Side-chain swaps in a minibinder against a spermidine/spermine acetyltransferase

The surface that the binder covers on spermidine/spermine N(1)-acetyltransferase from Flavobacteriia consists mainly of two helical stretches and the loop between them. It combines charged side chains, most of them acidic, with a small nonpolar patch and exposed loop backbone.

The target sequence is: MFSIVKATPDQAKPLSKIAVEAFLTAHGHSAPAKDIESYISKSFNETVFAKELANPSYEYYLIYYNNQLAGYSKIVLNTPNENISDQNVTKLERIYLLEEFYGLQLGKELFNFNLAFSKKNNQAGIWLAVWVENHRALTFYKKVGFQKVGSFNFKVSETHYNPNHIMFLKFE

The starting design is an 80-residue minibinder: NDPRALAIEAEIVAIVKRIRELQVELKKETSPKDRRGLKLLIRALKSRLLDLYEELVERAGAGSRAAVKGIAVARKVMNE

Backbone model:
Amino acid sequence: MFSIVKATPDQAKPLSKIAVEAFLTAHGHSAPAKDIESYISKSFNETVFAKELANPSYEYYLIYYNNQLAGYSKIVLNTPNENISDQNVTKLERIYLLEEFYGLQLGKELFNFNLAFSKKNNQAGIWLAVWVENHRALTFYKKVGFQKVGSFNFKVSETHYNPNHIMFLKFE
Amino acid sequence: NDPRALAIEAEIVAIVKRIRELQVELKKETSPKDRRGLKLLIRALKSRLLDLYEELVERAGAGSRAAVKGIAVARKVMNE
Repeated sequence: MFSIVKATPDQAKPLSKIAVEAFLTAHGHSAPAKDIESYISKSFNETVFAKELANPSYEYYLIYYNNQLAGYSKIVLNTPNENISDQNVTKLERIYLLEEFYGLQLGKELFNFNLAFSKKNNQAGIWLAVWVENHRALTFYKKVGFQKVGSFNFKVSETHYNPNHIMFLKFE
Repeated sequence: NDPRALAIEAEIVAIVKRIRELQVELKKETSPKDRRGLKLLIRALKSRLLDLYEELVERAGAGSRAAVKGIAVARKVMNE
């Protein structure tokens, strides 16, 4: 049915393509066209992913459904946030599905995998920044038990910032 | 006076122009992956256009004369 595997450096090209697609679906409408296009070109190119996949500090995971690449996540352990007193907290930096794989519970499965990985690695909790207009994601995170602990302005370009909530789920 | 409505109007004009440019590029592109990227960008811009248009409608309903003018401009450029 589905599988979750750690991404390897040789997957930079396919990961770059799905990352662009997933970003455009989720955020492509969040800022002016010029800013979105520039951000994609700088942030989701194959060279950037090859470098990040070679960095042992970045935990990239791929989710497959019926042997098709359906989405990915990126977490970074021990990434403190000024709004959170615990220091050993995991940043959930990215979690995305390709749109054709919505409605199959794959987002929940990928999230739960990263949650379990974080707990196994002695993290006190998991936090994220989410665009304030991403109502679908906000509904999911609130339902899971995340609480807003701060705000963050995500820089899309020198002239455009997207306001984000900082959400935190403390482990018991 | 509604500076946000004026900014929205200007962005709508720019979005429509950009969508048309991307549609021309899409006709030329033969790589399936690159065509999909262009299609998704066009879709994202159309989604933003709708969001901005809806904000103009909301502001016009709240009494913004600039938003009423912006709606007229938006309808004209989208029909060209």

The binder's second helix makes most of the contacts. Its Leu40, Leu41, Ala44 and Leu45 lie across target Glu21, Leu24, Gly28, Ala33 and Glu37, with Asp34, Arg36, Arg43 and Arg48 making polar contacts around them. The first helix adds Glu11 and Arg18.

Every structure and every effect on binding described here comes from a model's assessment of the interface, and none is measured. Each step applies one or two swaps to the template, meaning the best design so far.

The first step swaps Lys33 to Leu and Arg48 to His, both in the second helix, and gives a predicted loss. Binder Lys33 only grazes target Lys17, whereas Arg48 hydrogen-bonds to the backbone of target His29, Ser30 and Ala31. Histidine is probably too short to reproduce those bonds, but the variant cannot be placed reliably and either swap could contribute.

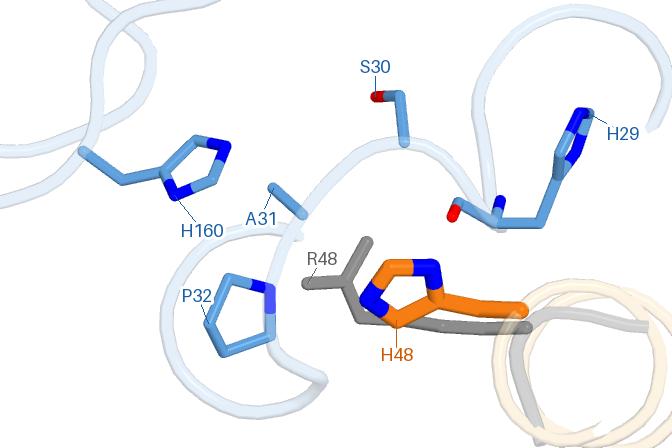
Arg48 to His overlaid on the template's pose, with the old side chain gray, the new one orange, and target His29 through Pro32 and His160 blue. Here and below, any dashes link polar atoms that lie close in one sampled model; the text follows the consensus of the predictions, so the two can differ.

With Gly37 to Ala, also in the second helix, predicted affinity falls. The glycine lightly brushes target Leu24, and the variant has no dependable pose. So slight a contact does not explain the result.

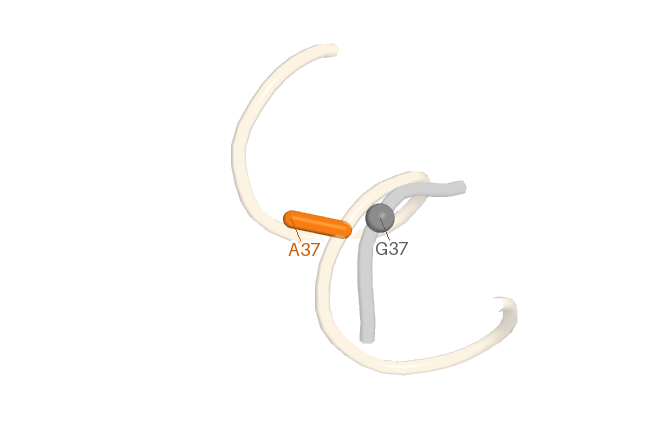
Gly37 to Ala overlaid on the template's pose, with no target residue near enough to draw.

Leu49 to Gln outperforms the starting design in silico and becomes the template. Neither residue at this second-helix position keeps a contact with the target. A polar amide may suit the site better than a hydrophobic group, though the contacts offer no explanation.

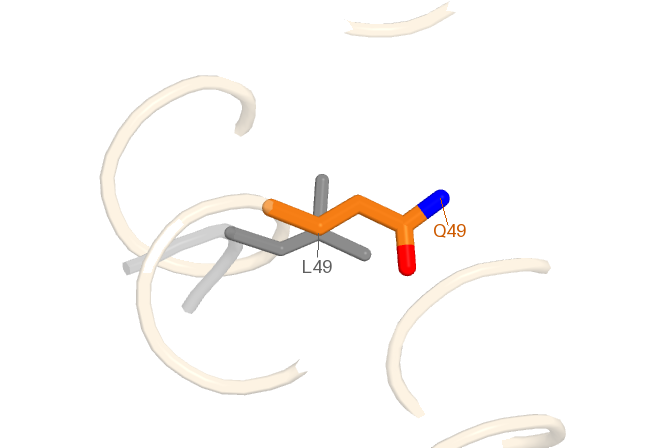
Leu49 to Gln, with no target residue in drawing range.

Swapping Leu40 to Arg together with Arg43 to Gln brings a large predicted loss. In the template, Leu40 rests against target Glu21 and Leu24, and Arg43 forms a salt bridge with target Glu99. The variant's placement is uncertain. It plausibly suffers from putting a charge at a packing site, from removing one that has a partner, or from both.

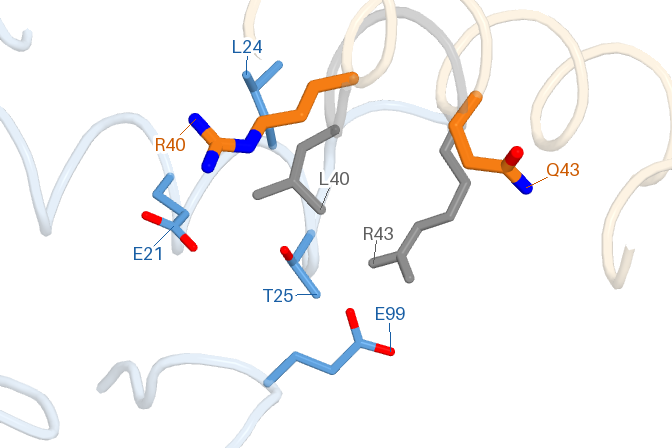
Leu40 to Arg and Arg43 to Gln beside target Glu21, Leu24, Thr25 and Glu99.

The next step pairs Glu11 to Asp with Arg36 to Ile, and is far inferior by the score. Binder Glu11 lies against target Pro32, while Arg36 leans on target Glu21 and forms salt bridges with it and Glu100. No reliable complex emerges. Aspartate has less reach and isoleucine has no charge, so either may be responsible.

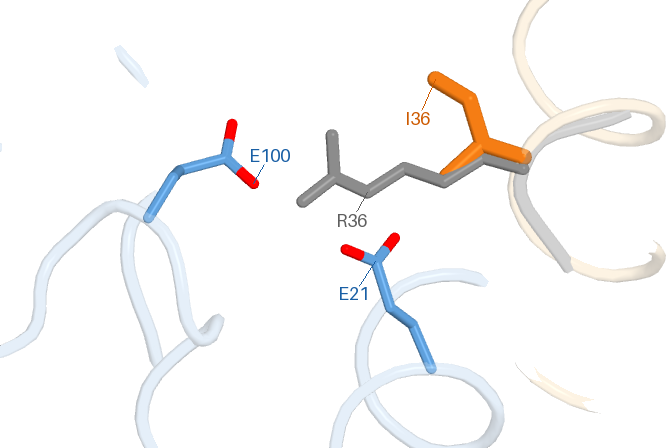
Arg36 to Ile superimposed on the template, with target Glu21 and Glu100.

Leu50 to Lys yields a predicted gain and is carried forward. This second-helix position has no persistent target contact before or after. An added positive charge may complement the largely acidic site from a distance, but no specific pairing supports that inference.

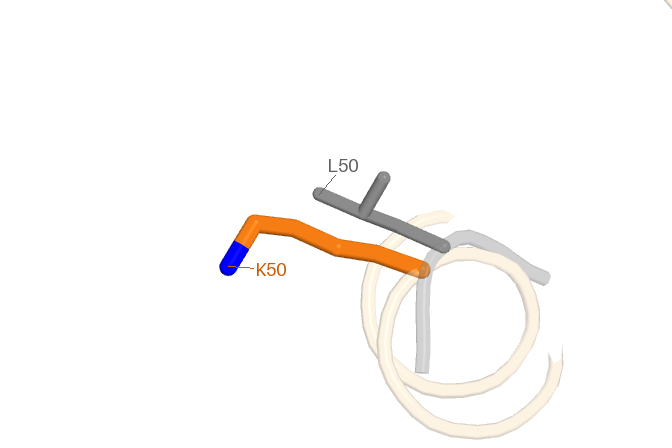
Leu50 to Lys, with no target residue close enough to show.

When the first helix takes Arg18 to Tyr, predicted affinity falls sharply. The arginine forms a salt bridge with target Glu37, and the model cannot settle on a pose for the variant. A neutral aromatic ring is presumably a poor substitute for a flexible, positive side chain opposite a carboxylate.

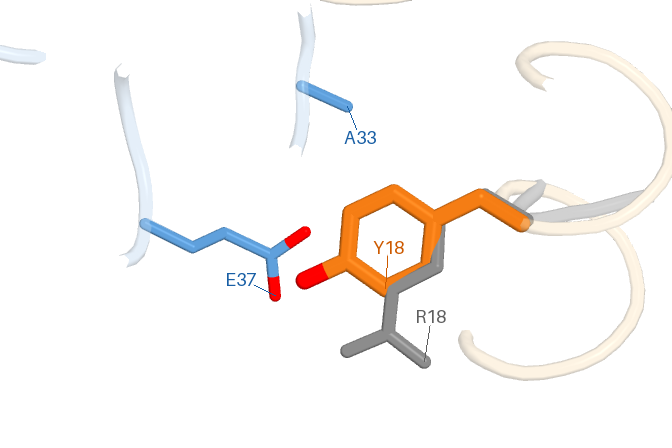
Arg18 to Tyr superimposed on the template, with target Ala33 and Glu37.

Glu11 to Met underperforms the template in silico by a wide margin. Glutamate sits against target Pro32, and methionine's contacts cannot be assigned with confidence. Since methionine could also pack against a proline ring, that contact alone does not explain the loss, and the carboxylate itself may matter.

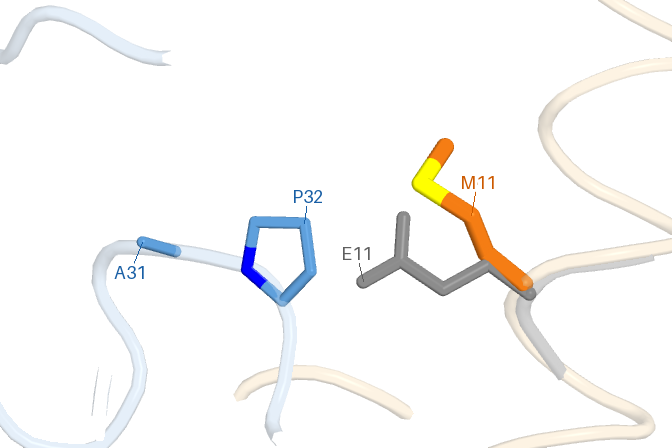
Glu11 to Met laid onto the template's pose, near target Ala31 and Pro32.

Gly37 to Ala is now made on the template carrying Gln49 and Lys50, and predicted affinity rises, so the swap is kept. Glycine grazes target Leu24, while alanine lightly touches both Val20 and Leu24. Binder Arg36 also exchanges its salt bridge with target Glu100 for one with Glu99, and binder Ser47 loses contact with target His29. The methyl group may steady the helix or adjust its seating, but the earlier loss with the same swap suggests that any benefit depends on the surrounding sequence.

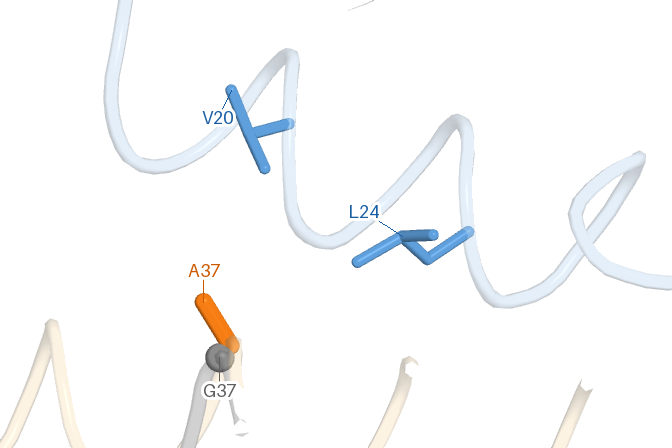
Gly37 to Ala beside target Val20 and Leu24.

A large predicted loss follows from Arg36 to Ser. The arginine now lies along target Glu21 and pairs with both Glu21 and Glu99, whereas the variant has no trustworthy pose. Serine lacks both length and charge. Together with the earlier variant containing isoleucine, this suggests that the acidic cluster favors a long, positive partner.

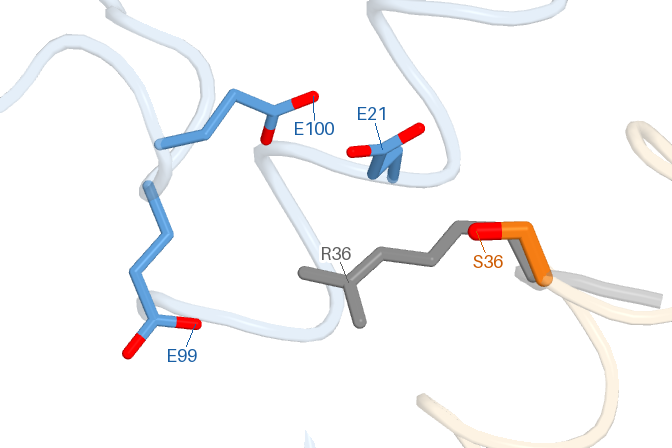
Arg36 to Ser overlaid on the template, with target Glu21, Glu99 and Glu100.

The combination of Lys28 to Gln in the binder's first helix and Ser31 to Asp in the following loop is superior by the score, and both swaps enter the template. Neither position holds a steady target contact before or after, and a salt bridge between binder Lys33 and target Glu21 disappears. The contacts do not account for the gain, which cannot be assigned to either swap alone.

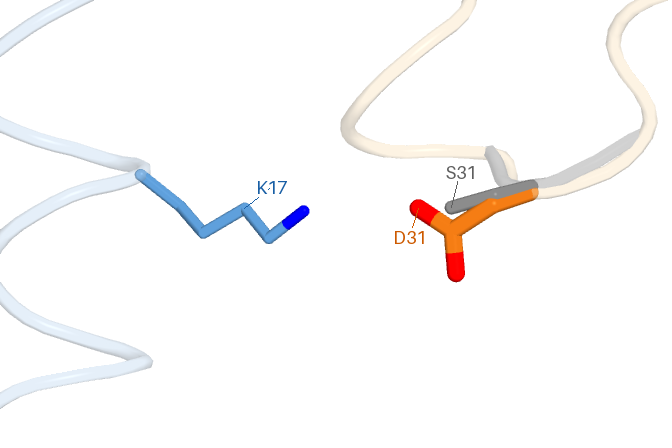
Ser31 to Asp, shown with target Lys17.

Leu6 to Arg leaves predicted affinity essentially unchanged, and the template keeps its leucine. Neither side chain at this early first-helix position engages the target consistently, which may explain why such different chemistry is tolerated.

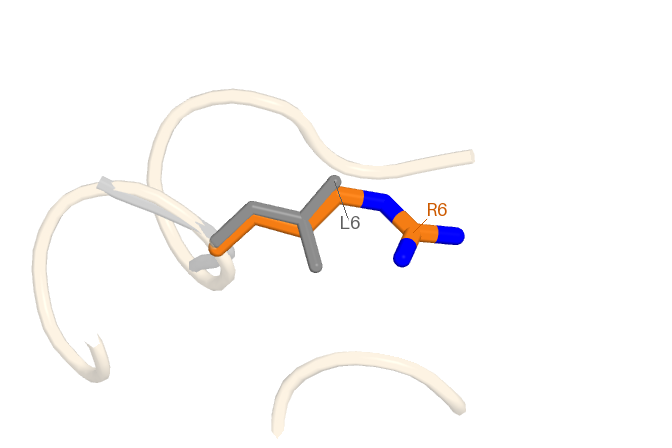
Leu6 to Arg, with no target residue near enough to appear.

Leu40 to His is far inferior by the score. Leucine fits against target Glu21 and Leu24, and the histidine variant cannot be positioned with confidence. A flat, polar ring probably fits this site less well than an aliphatic side chain, a reading consistent with the earlier variant that places arginine here.

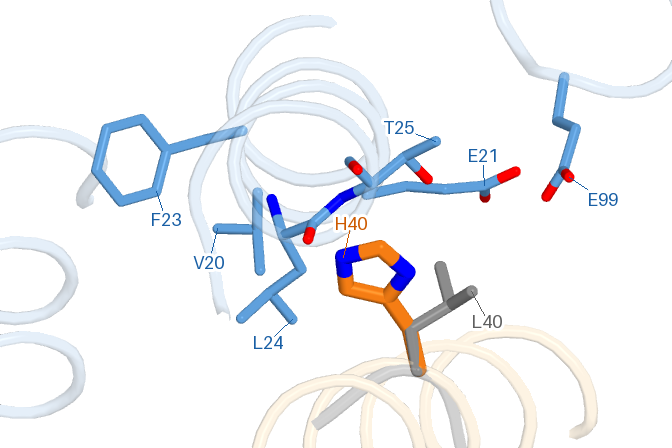
Leu40 to His laid onto the template's pose, among target Val20, Glu21, Phe23, Leu24, Thr25 and Glu99.

With Leu40 to Gln and Leu41 to Met, predicted affinity falls steeply. Both leucines touch target Leu24, with Leu40 also reaching target Glu21 and Leu41 target Glu37. The new contacts are uncertain. Glutamine fits the pattern of polar residues faring poorly at binder position 40, but the effect of methionine is not isolated.

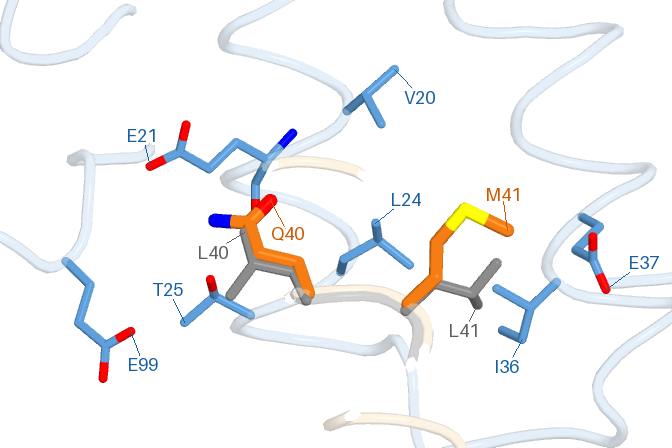
Leu40 to Gln and Leu41 to Met overlaid on the template, with target residues including Glu21, Leu24 and Glu37.

Arg18 to Tyr, repeated on the current template, greatly underperforms it in silico. Arginine still pairs with target Glu37, and tyrosine again leaves the pose unresolved. The same outcome in two backgrounds strengthens the inference that this salt bridge matters.

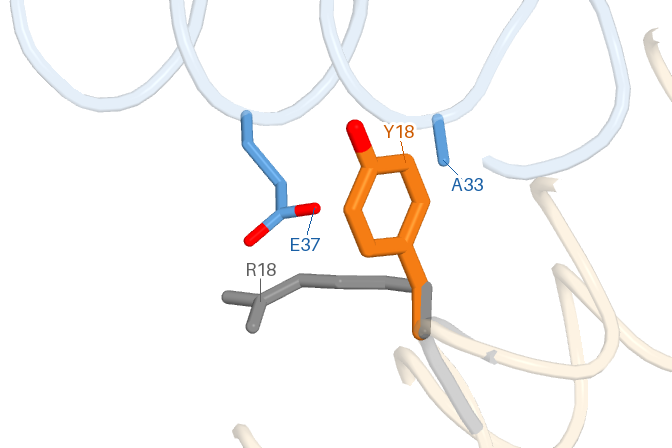
Arg18 to Tyr superimposed on the current template, beside target Ala33 and Glu37.

Arg48 to Asn produces a large predicted loss. Arginine hydrogen-bonds to the backbone of target His29, Ser30 and Ala31 while lying against His29, Ala31 and Pro32. The variant has no reliable placement. Asparagine can donate hydrogen bonds but, like histidine, probably lacks the reach and the broad donor group needed to span this loop.

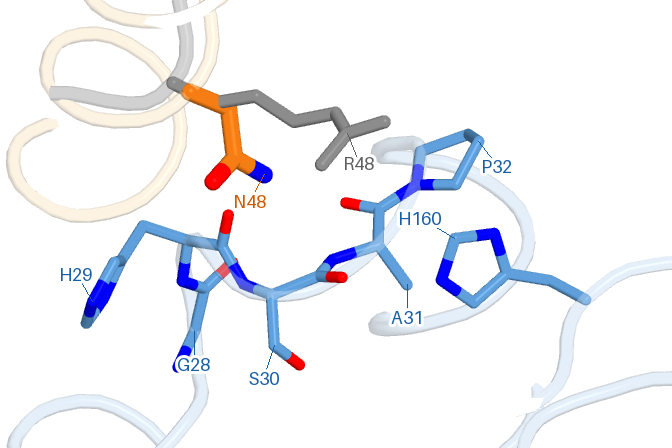
Arg48 to Asn laid onto the template's pose, with target Gly28 through Pro32 and His160.

The best design overall carries Lys28 to Gln, Ser31 to Asp, Gly37 to Ala, Leu49 to Gln and Leu50 to Lys. It is far superior to the starting design by the score, and its interface is predicted with confidence.

Its sequence is: NDPRALAIEAEIVAIVKRIRELQVELKQETDPKDRRALKLLIRALKSRQKDLYEELVERAGAGSRAAVKGIAVARKVMNE

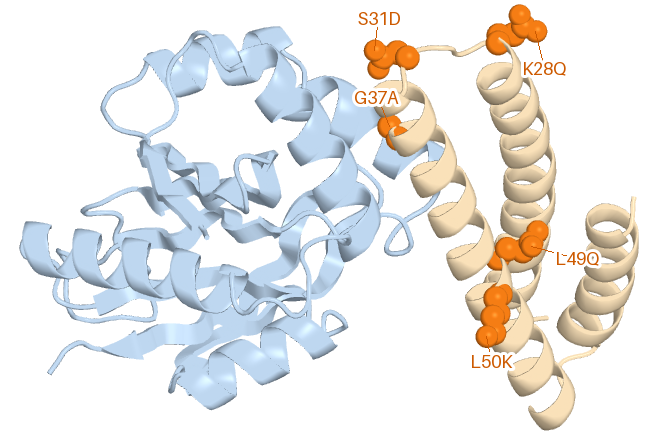
The whole final complex, with the target pale blue, the binder pale orange and the side chains that differ from the start as orange spheres.

Against this target, the predictions favor a helix with an aliphatic center and long, positive side chains around it. Binder Leu40 and Leu41 cover target Leu24, with the clearest evidence for leucine at position 40. Arginine is favored at binder position 18 opposite target Glu37, at 36 opposite target Glu21 and Glu99, and at 48 against the backbone of the target loop. Binder Glu11 is preferred to methionine beside target Pro32. Binder Asp34, Arg43, Ala44 and Leu45 complete the interface at target Lys17, Glu99, Gly28 and Ala33, respectively, although none is tested alone.

The predictions disfavor polar or charged replacements for Leu40 and shorter or neutral replacements for the interface arginines. They favor preserving those contacts and making changes at the margins, with polar residues at binder positions 49 and 50, Gln28 and Asp31 as a pair, and alanine at 37 once Gln49 and Lys50 are present.